The starting design was a 65-residue minibinder made of two helices joined by a histidine-rich loop, set against ribosome-binding factor A from an unclassified member of Candidatus Dependentiae. Proteins of this family help bacteria mature the small ribosomal subunit. Everything reported here, structures and outcomes alike, was computed from a model's view of the interface and not measured, so whether any design binds is unknown.

The target sequence was: MRSTVQDIKRRQKESLLYREISKLFLEVALDNPGFQSLFINKVVLSPDKGLCTVYFYSPKGIDFFKTQLEALKLFKPSLRKALSQTINSRRVPQIVFAFDSQLEKQEHIEQLLDQIKQEND
The starting design was: QEEKEKAIEFLLKIESNFIEQFEEIEHHHHHHHHHHHHEERKFDLLLRQFEEIANHILEIIKKLQ

This is the structural model for those sequences.
């Protein structure tokens, strides 16, 4: 029962964080051409609510995401400051930026398996 | 078939997320200086992003057929 209540509260906070982070990122993206090819697909909050992982997707792929990572890290302090003012919480979680590679992972695994089969033949 | 279904689900989730962000822009129209031009820029960016991502995922789905 209590774990179910904590799961519901965590999901509600994830939804709030998604909306606020997406709104703030869109504002910054207007003046950052590289960010304009990045879309925030989901936000995942750790069970203790101390870590918030922001998952991006881009049709340009994970390698493009990696080229933007330094600029994203510069955005992080402004994001955390704005979140502290908006979400009425004493503890703003740590923010980590990641790529949503669900589609790429599956394709990459198949390519790797094909390479292994060819080398063992 | 499973890979195709996963790509379709991903596209639908992306669409749902874009709709939410479009609605958020509508809520912010009413009280800001230069809000029409600024909000238009945000709308145009979201629309372009959606078109690019949707077309990309649709190409993946097409290859899986």
């Amino acid at each position: 029962m209590r774990s179910t209540v904590q799961d519901i509260k965590r999901r509600q906070k994830e939804s709030l964080l998604y909306r606020e982070i997406s709104k703030l990122f869109l504002e910054v993206a207007l003046d950052n051409p590289g960010f304009q090819s990045l879309f925030i697909n989901k936000v995942v909050l750790s069970p203790d609510k101390g870590l918030c992982t922001v998952y991006f997707y881009s049709p340009k792929g994970i390698d493009f995401f990696k080229t933007q990572l330094e600029a994203l890290k510069l955005f992080k302090p402004s994001l955390r400051k704005a979140l502290s003012q908006t979400i009425n919480s004493r503890r703003v979680p740590q923010i980590v930026f990641a790529f949503d590679s669900q589609l790429e992972k599956q394709e990459h695994i198949e390519q790797l398996l094909d390479q292994i089969k060819q080398e063992n033949d | 078939q499973e890979e195709k279904e996963k790509a379709i689900e991903f596209l639908l989730k992306i669409e749902s997320n874009f709709i939410e962000q479009f609605e958020e822009i509508e809520h912010h129209h009413h009280h800001h200086h230069h809000h029409h031009h600024h909000e238009e820029r945000k709308f145009d960016l979201l629309l372009r992003q959606f078109e690019e991502i949707a077309n990309h995922i649709l190409e993946i789905i097409k290859k899986l057929q």

Both binder helices lay across a surface built from the target's helices, strands and loops. Phe10, Ile14, Asn17 and Phe18 on the binder's first helix faced the target's Phe39, Asn41, Tyr57 and Leu103, with Asn17 hydrogen-bonded to both the side chain and the backbone of Asn41. Further along that helix, Gln21 met the target's Tyr18 and Ser22, and Glu24 formed a salt bridge with Lys23. On the second helix, Lys42 and Leu45 covered the target's Leu26 and Leu30, while Lys42 and Arg41 paired with Glu27 and Asp31. Gln49 hydrogen-bonded to the backbone of Gln36 and Leu38, and Ile53, His56 and Ile57 reached Phe39, Tyr57, Pro59 and Leu103.

The first design carried the swap H38M on the second helix. Scoring against the target was predicted to place it level with the current lead, which stayed as it was. His38 had hydrogen-bonded to the target's Glu27 and rested against it; Met38 leaned on the target's Leu30 instead. The binder's Glu39 also no longer sat close to the like-charged Glu27. A greasy contact may simply have offset the lost polar one.

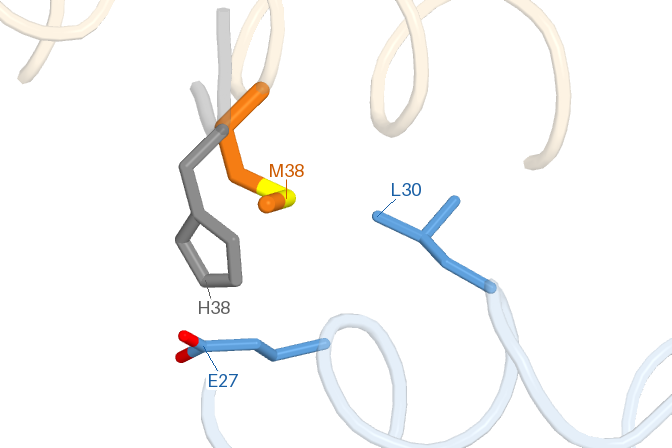
The swap H38M near the target's Glu27 and Leu30, with the old side chain in gray, the new one in orange and the target's residues in blue. Here and below, any dashes link polar atoms that lie close in one sampled model; the text follows the consensus of the predictions, so the two can differ.

The next design combined K13Q+E24S+H28D. With these swaps made, recognition of the target was predicted to improve, and the design became the current lead. Gln13, like Lys13, made only slight contact with the target's Asn41 and Lys42, now also touching Gln102. Ser24 gave up the salt bridge to the target's Lys23, but Asp28, in the loop, formed one with the same lysine. Elsewhere, the binder's Glu20 gained a salt bridge to the target's Arg19, and Gln21 gained packing on Tyr18 and a hydrogen bond to Ser22. Acidic groups opposite basic ones probably helped, though the three swaps were not separated.

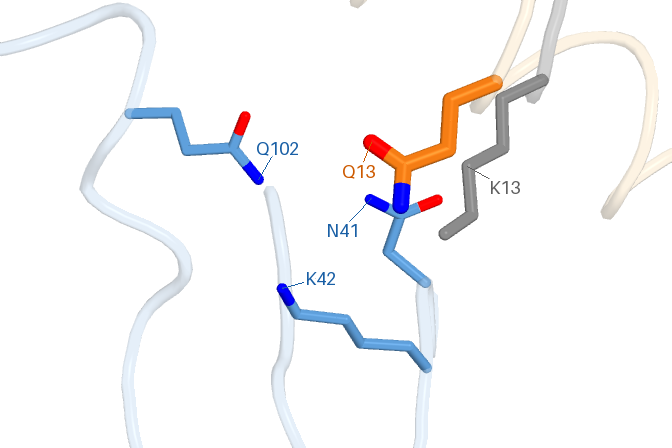
The swap K13Q near the target's Asn41, Lys42 and Gln102.

The design I14K+K42Q+L45N followed. It was annotated, as a prediction, as strongly affinity-lowering, and the current lead was kept. Ile14 had rested on the target's Phe39 and Asn41, Lys42 had paired with Glu27 while covering Leu26 and Leu30, and Leu45 had filled the space among Leu26, Ala29, Leu30 and Gln36. The model could not settle how the altered side chains would sit, so their new contacts are unknown. Putting polar or charged groups where Ile14 and Leu45 had met greasy residues is a likely cost, but the share of each swap is unresolved.

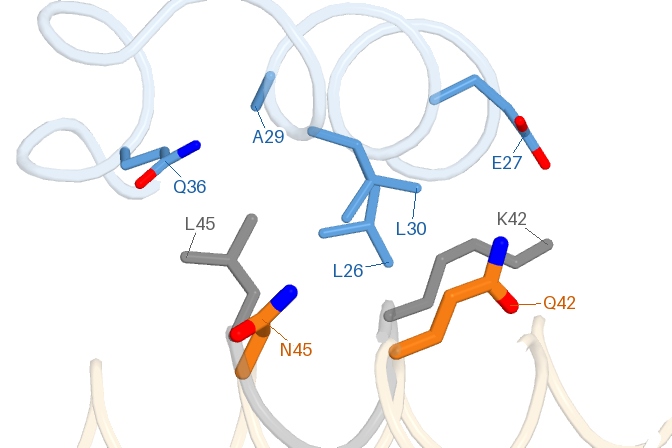
The swaps K42Q and L45N laid onto the earlier design's pose, near the target's Leu26, Glu27, Ala29, Leu30 and Gln36.

For A7E+F10Y+I53F, the predicted binding call was much weakened relative to the current lead, which was retained. Tyr10 gained a hydrogen bond to the target's Asp100 and stayed against Gln102 and Leu103, but lost Phe10's contact with Tyr57. Glu7 pressed on Leu103, which Ala7 had only grazed, and Phe53 kept Ile53's contacts with Phe39, Tyr57 and Pro59. Away from the swaps, Gln49 gained contact with the target's Phe39 while Ile14 and Asn17 lost theirs, and Glu20 lost Tyr18. A charged Glu7 against greasy Leu103 may have hurt, but the contacts do not single out one swap.

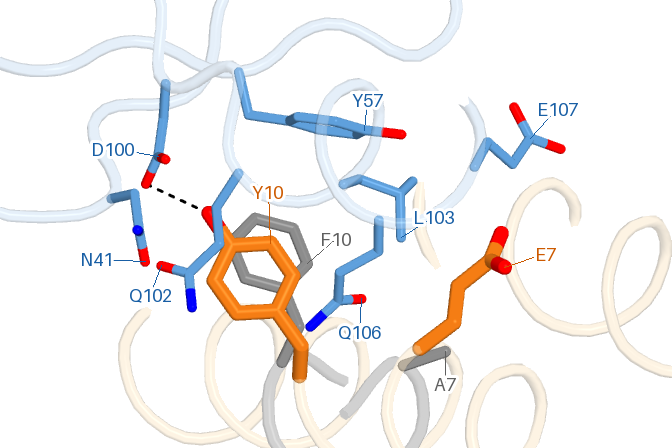
The swaps F10Y and A7E near the target's Asn41, Tyr57, Asp100, Gln102, Leu103, Gln106 and Glu107.

The next design made one swap, F18Y, on the first helix. It was predicted to be a worse binder of the target than the current lead, and was not carried forward. The binder's Tyr18 actually lay more fully against the target's Phe39 than Phe18 had. Around it, Gln13 gained a hydrogen bond to the backbone of Asn41, Phe10 gained Asn41 but lost Asp100 and Gln102, and Ile14 lost Phe39 while Gln49 gained it. The added hydroxyl may have made this greasy spot less favorable, despite the closer contact.

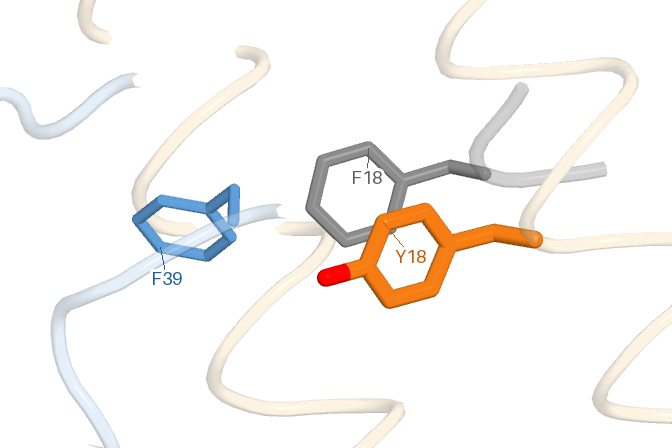
The swap F18Y near the target's Phe39.

The design L46I+I53L+L64M made three conservative swaps on the second helix. In the binder, they were predicted to weaken binding to the target, so the current lead stood. Ile46 still rested on the target's Leu26, Leu53 still touched Phe39, Tyr57 and Pro59, and position 64 had no steady target contact before or after. Changes appeared on the other helix: Gln21 lost its hydrogen bond to and packing on the target's Tyr18, Ile14 lost Asn41, and Phe10 gained Asn41. The contacts at the swapped positions do not explain the result.

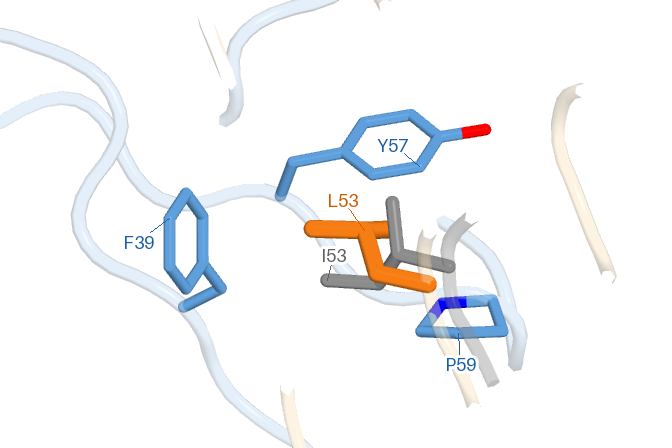
The swap I53L near the target's Phe39, Tyr57 and Pro59.

The single swap L45P came next. Scoring against the target was predicted to place it far below the current lead, which remained unchanged. Leu45 had been surrounded by the target's Leu26, Ala29, Leu30 and Gln36, and no reliable placement emerged for Pro45. Proline fits poorly within a helix, so the swap probably disturbed the second helix as well as removing a well-placed leucine.

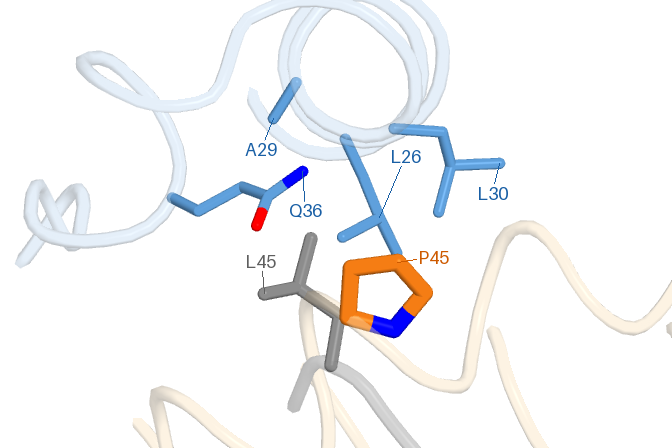
The swap L45P laid onto the earlier design's pose, near the target's Leu26, Ala29, Leu30 and Gln36.

The next design held only K42L, also on the second helix. With this swap made, recognition of the target was predicted to improve, and it became the current lead. Leu42 kept contact with the target's Leu26, Glu27 and Leu30 but gave up Lys42's salt bridge to Glu27. The binder's Glu39 no longer sat near that like-charged residue, and Ile25 lost its contact with Leu26. Since this swap was tested alone, the predicted gain belongs to it: a greasy side chain beside Leu26 and Leu30 seems to have been worth more than the salt bridge.

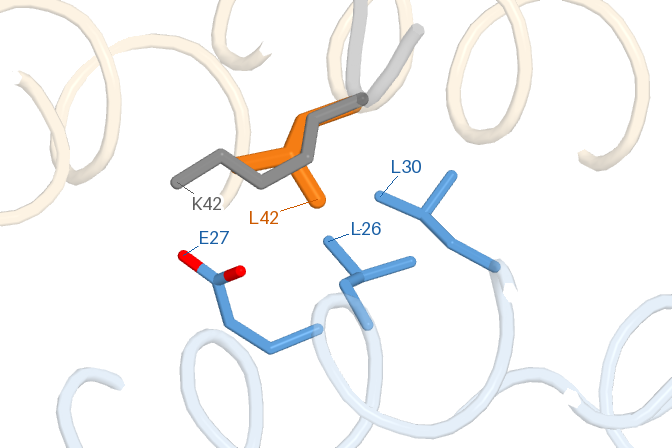
The swap K42L near the target's Leu26, Glu27 and Leu30.

The design Q21E+D28N+E52D was built on that lead. It was annotated, again as a prediction, as strongly affinity-lowering, and was set aside. Glu21 kept hydrogen bonds to the target's Tyr18 and Ser22 but lost Gln21's packing on both and its hydrogen bond to the backbone of Ile40. Asn28 lost the salt bridge to Lys23, while Asp52, like Glu52, made only light contact with Pro59. The binder's Glu20 also lost its contact with Tyr18 and its salt bridge to Arg19, and Gln13 lost Asn41. Losing the charge pair at Lys23 is one plausible cause among several.

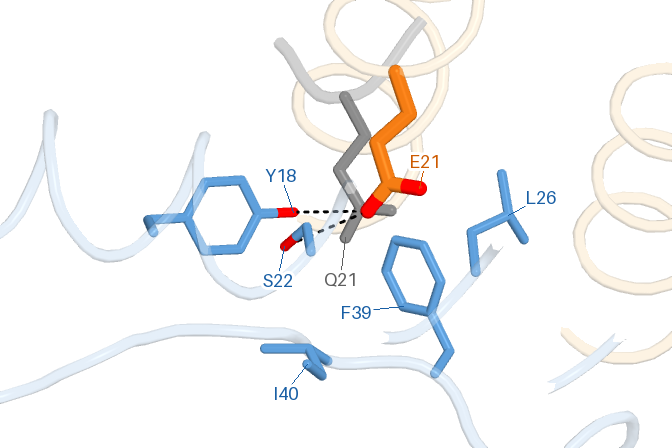
The swap Q21E near the target's Tyr18, Ser22, Leu26, Phe39 and Ile40.

For Q21W+Q49N+E52K, the predicted binding call was much weakened relative to the current lead, and nothing was carried forward. Gln21 had bonded to and packed on the target's Tyr18 and Ser22 and hydrogen-bonded to the backbone of Ile40, Gln49 had held the backbone of Gln36 and Leu38, and Glu52 had lightly touched Pro59. How the replacements would sit could not be predicted with confidence. Tryptophan's bulk may have been too much for position 21, but the other two swaps could equally have contributed.

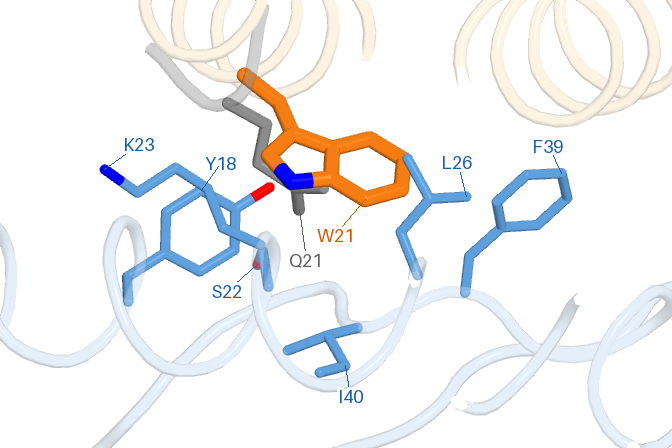
The swap Q21W near the target's Tyr18, Ser22, Lys23, Leu26, Phe39 and Ile40.

The design K4L+Q21I+H38L changed both helices. It was predicted to be a better binder of the target than the current lead, and took its place. Position 4 had no steady target contact before or after. Ile21 kept its packing on the target's Tyr18 and Ser22 but gave up all of Gln21's hydrogen bonds. Leu38 lost His38's contacts with Glu27 and only lightly met Leu30. Nearby, Ser24 gained a hydrogen bond to the target's Lys23, and Ile25 came to rest on the same residue. Greasy contact from Ile21 may have outweighed the lost hydrogen bonds, though the swaps were not tested apart.

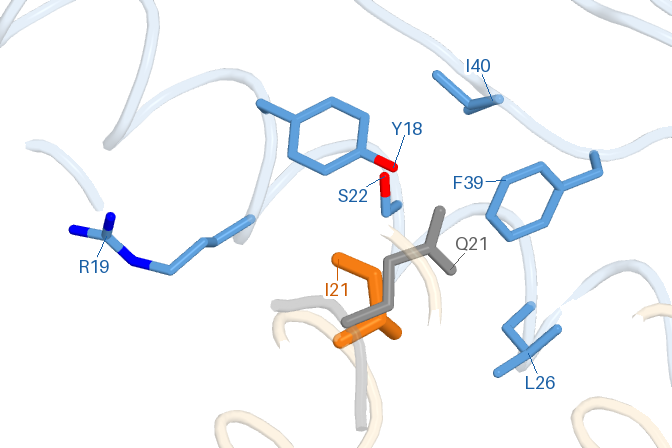
The swap Q21I near the target's Tyr18, Arg19, Ser22, Leu26, Phe39 and Ile40.

The next design was S24N+L38G+I57R. In the binder, these swaps were predicted to weaken binding to the target greatly, and the current lead was kept. Ser24 had touched the target's Arg19 and Lys23 and hydrogen-bonded to the lysine, Leu38 had brushed Leu30, and Ile57 had rested on Leu103. The modelled positions of the new side chains were too uncertain to read. Arg57 would have put a charge where a greasy residue met Leu103, a likely penalty, but not one isolated from the other swaps.

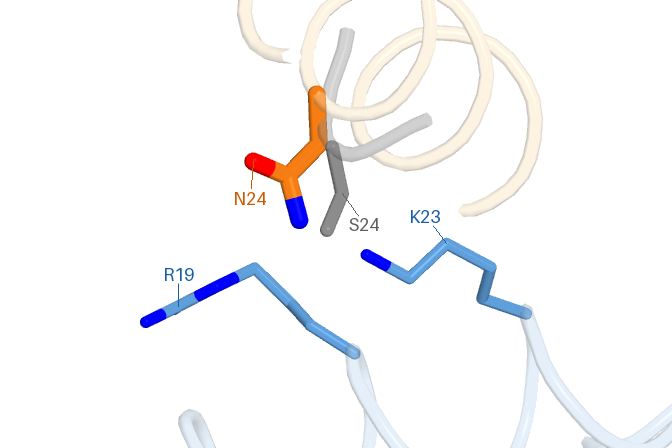
The swap S24N near the target's Arg19 and Lys23.

The design I21L+L45A+Q49E came after it. Scoring against the target was predicted to place it far below the current lead, which stayed in place. Ile21 had packed on the target's Tyr18 and Ser22, Leu45 on Leu26, Ala29, Leu30 and Gln36, and Gln49 had hydrogen-bonded to the backbone of Gln36 and Leu38. No dependable arrangement was obtained for the replacements. Alanine is much smaller than leucine and probably left the space around position 45 underfilled; the effects of the other two swaps cannot be separated from this.

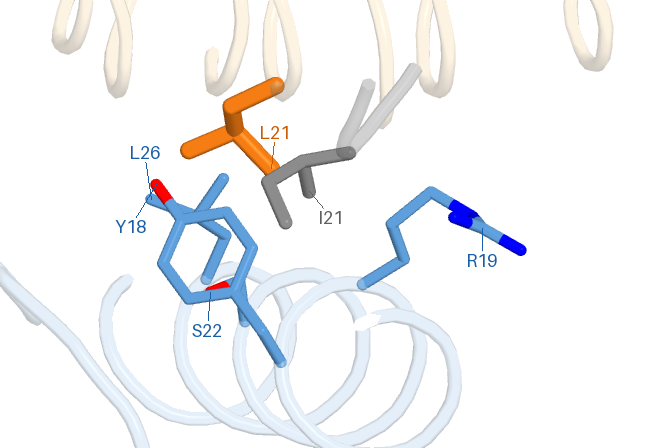
The swap I21L near the target's Tyr18, Arg19, Ser22 and Leu26.

The next design carried F10T+I21R+E52S. With these swaps made, recognition of the target was predicted to deteriorate sharply, and the current lead was retained. Phe10 had met the target's Tyr57, Asp100, Gln102 and Leu103, Ile21 had packed on Tyr18 and Ser22, and Glu52 had by then come to rest on Pro59. The new contacts could not be resolved. Threonine is smaller than phenylalanine and has no aromatic ring, so it probably covered less of the target, although Arg21 and Ser52 may also have cost something.

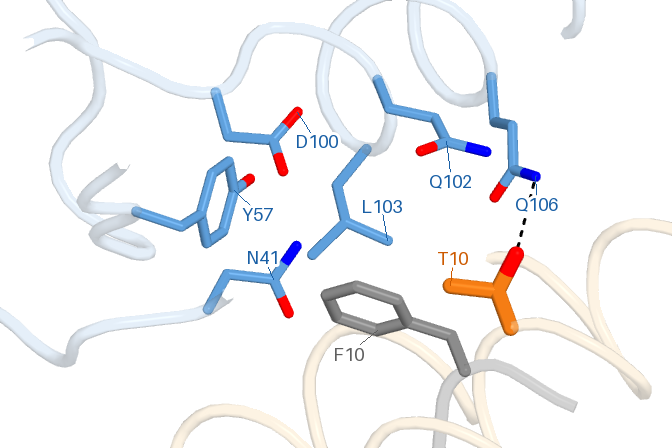
The swap F10T near the target's Asn41, Tyr57, Asp100, Gln102, Leu103 and Gln106.

The design F10I+N17Y+I21A altered three contact positions on the first helix. It was annotated, as a prediction, as strongly affinity-lowering, and was not kept. Besides Phe10 and Ile21, it replaced Asn17, which had hydrogen-bonded to the side chain and backbone of the target's Asn41 while resting on Tyr18 and Phe39. Where the new side chains would settle remained unclear. Tyrosine is far larger than asparagine and lacks its amide, so those hydrogen bonds were probably hard to replace, but the loss cannot be pinned on this swap alone.

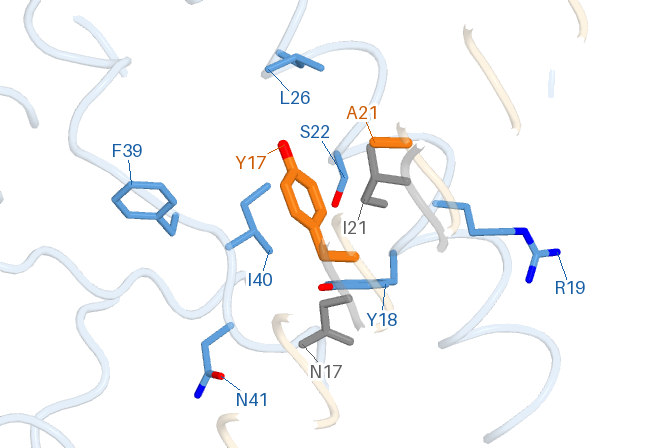
The swaps N17Y and I21A near the target's Tyr18, Arg19, Ser22, Leu26, Phe39, Ile40 and Asn41.

For F10L+I21V+Q49R, the predicted binding call was much weakened relative to the current lead, which was again retained. Leu10 and Val21 were greasy replacements for greasy residues, whereas Arg49 brought a longer, charged side chain to the place where Gln49 had hydrogen-bonded to the backbone of the target's Gln36 and Leu38. The model offered no trustworthy placement for any of them. Arginine's size and charge may have suited that spot poorly, but the three swaps were not separated.

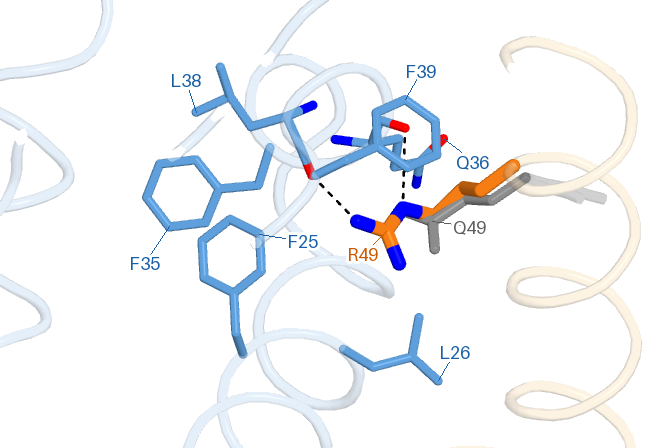
The swap Q49R near the target's Phe25, Leu26, Phe35, Gln36, Leu38 and Phe39.

The design Q13H+R41Y+Q49V touched both helices. It was predicted to be a much worse binder of the target than the current lead, and was not adopted. Gln13 had hydrogen-bonded to the target's Gln102, Arg41 had rested on Leu30 and formed a salt bridge with Asp31, and Gln49 had held the backbone of Gln36 and Leu38. The replacements could not be placed with confidence. Tyrosine lacks the positive charge that had answered Asp31, a plausible part of the loss, which the other two swaps may share.

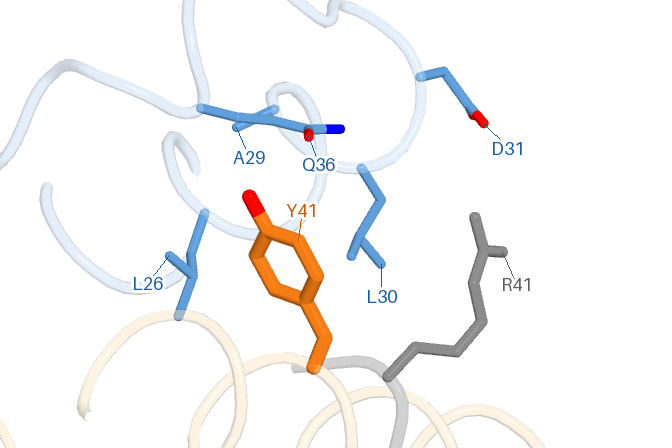
The swap R41Y laid onto the earlier design's pose, near the target's Leu26, Ala29, Leu30, Asp31 and Gln36.

The best design overall was therefore the one reached with K4L+Q21I+H38L, which also carried K13Q, E24S, H28D and K42L. It was predicted to bind far better than the starting design, with a confidently modelled interface.

The final design was: QEELEKAIEFLLQIESNFIEIFESIEHDHHHHHHHHHLEERLFDLLLRQFEEIANHILEIIKKLQ

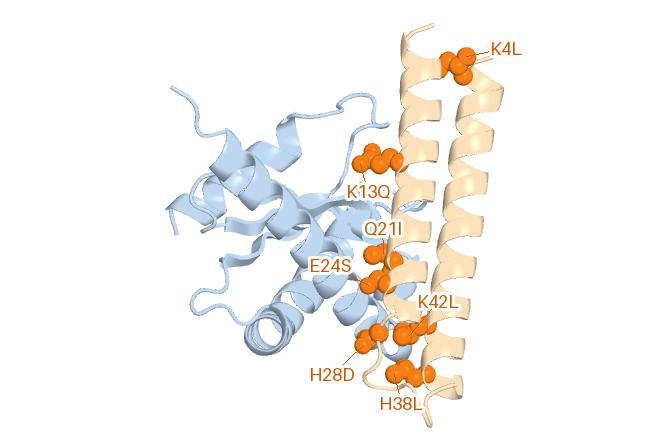
The whole final complex, with the target in pale blue, the binder in pale orange and the side chains that differ from the starting design as orange spheres.

Taken together, the predictions favored a binder that covers the target's Leu26 and Leu30 with greasy side chains from its second helix. The clearest evidence is at position 42, where leucine alone improved on lysine. Position 45 wants leucine: proline alone was predicted to be very harmful, and asparagine and alanine each appeared in designs that fell far behind. At position 38, methionine alone changed nothing, so leucine there cannot be credited with a gain.

On the first helix, the predictions favored phenylalanine at position 18, against the target's Phe39, since tyrosine alone was worse. Phe10, facing Tyr57, Asp100, Gln102 and Leu103, is best kept, as every design that replaced it lost heavily, though always alongside other swaps. Isoleucine at position 21, against the target's Tyr18 and Ser22, belonged to an improved design; glutamate, tryptophan, leucine, arginine, alanine and valine all appeared in much weaker ones, again never alone.

Polar groups earned their place where they had a definite partner. Asn17 facing Asn41, Gln49 facing the backbone of Gln36 and Leu38, and Arg41 facing Asp31 are worth keeping, with the caution that none was tested by itself. Acidic residues near the target's Arg19 and Lys23, such as Glu20 and Asp28, also look favorable, but a salt bridge is not always worth preserving, as position 42 showed. What the predictions advise against is proline within the second helix, polar or undersized residues in the greasy patch around Leu26 and Leu30, and, more tentatively, charge against Leu103.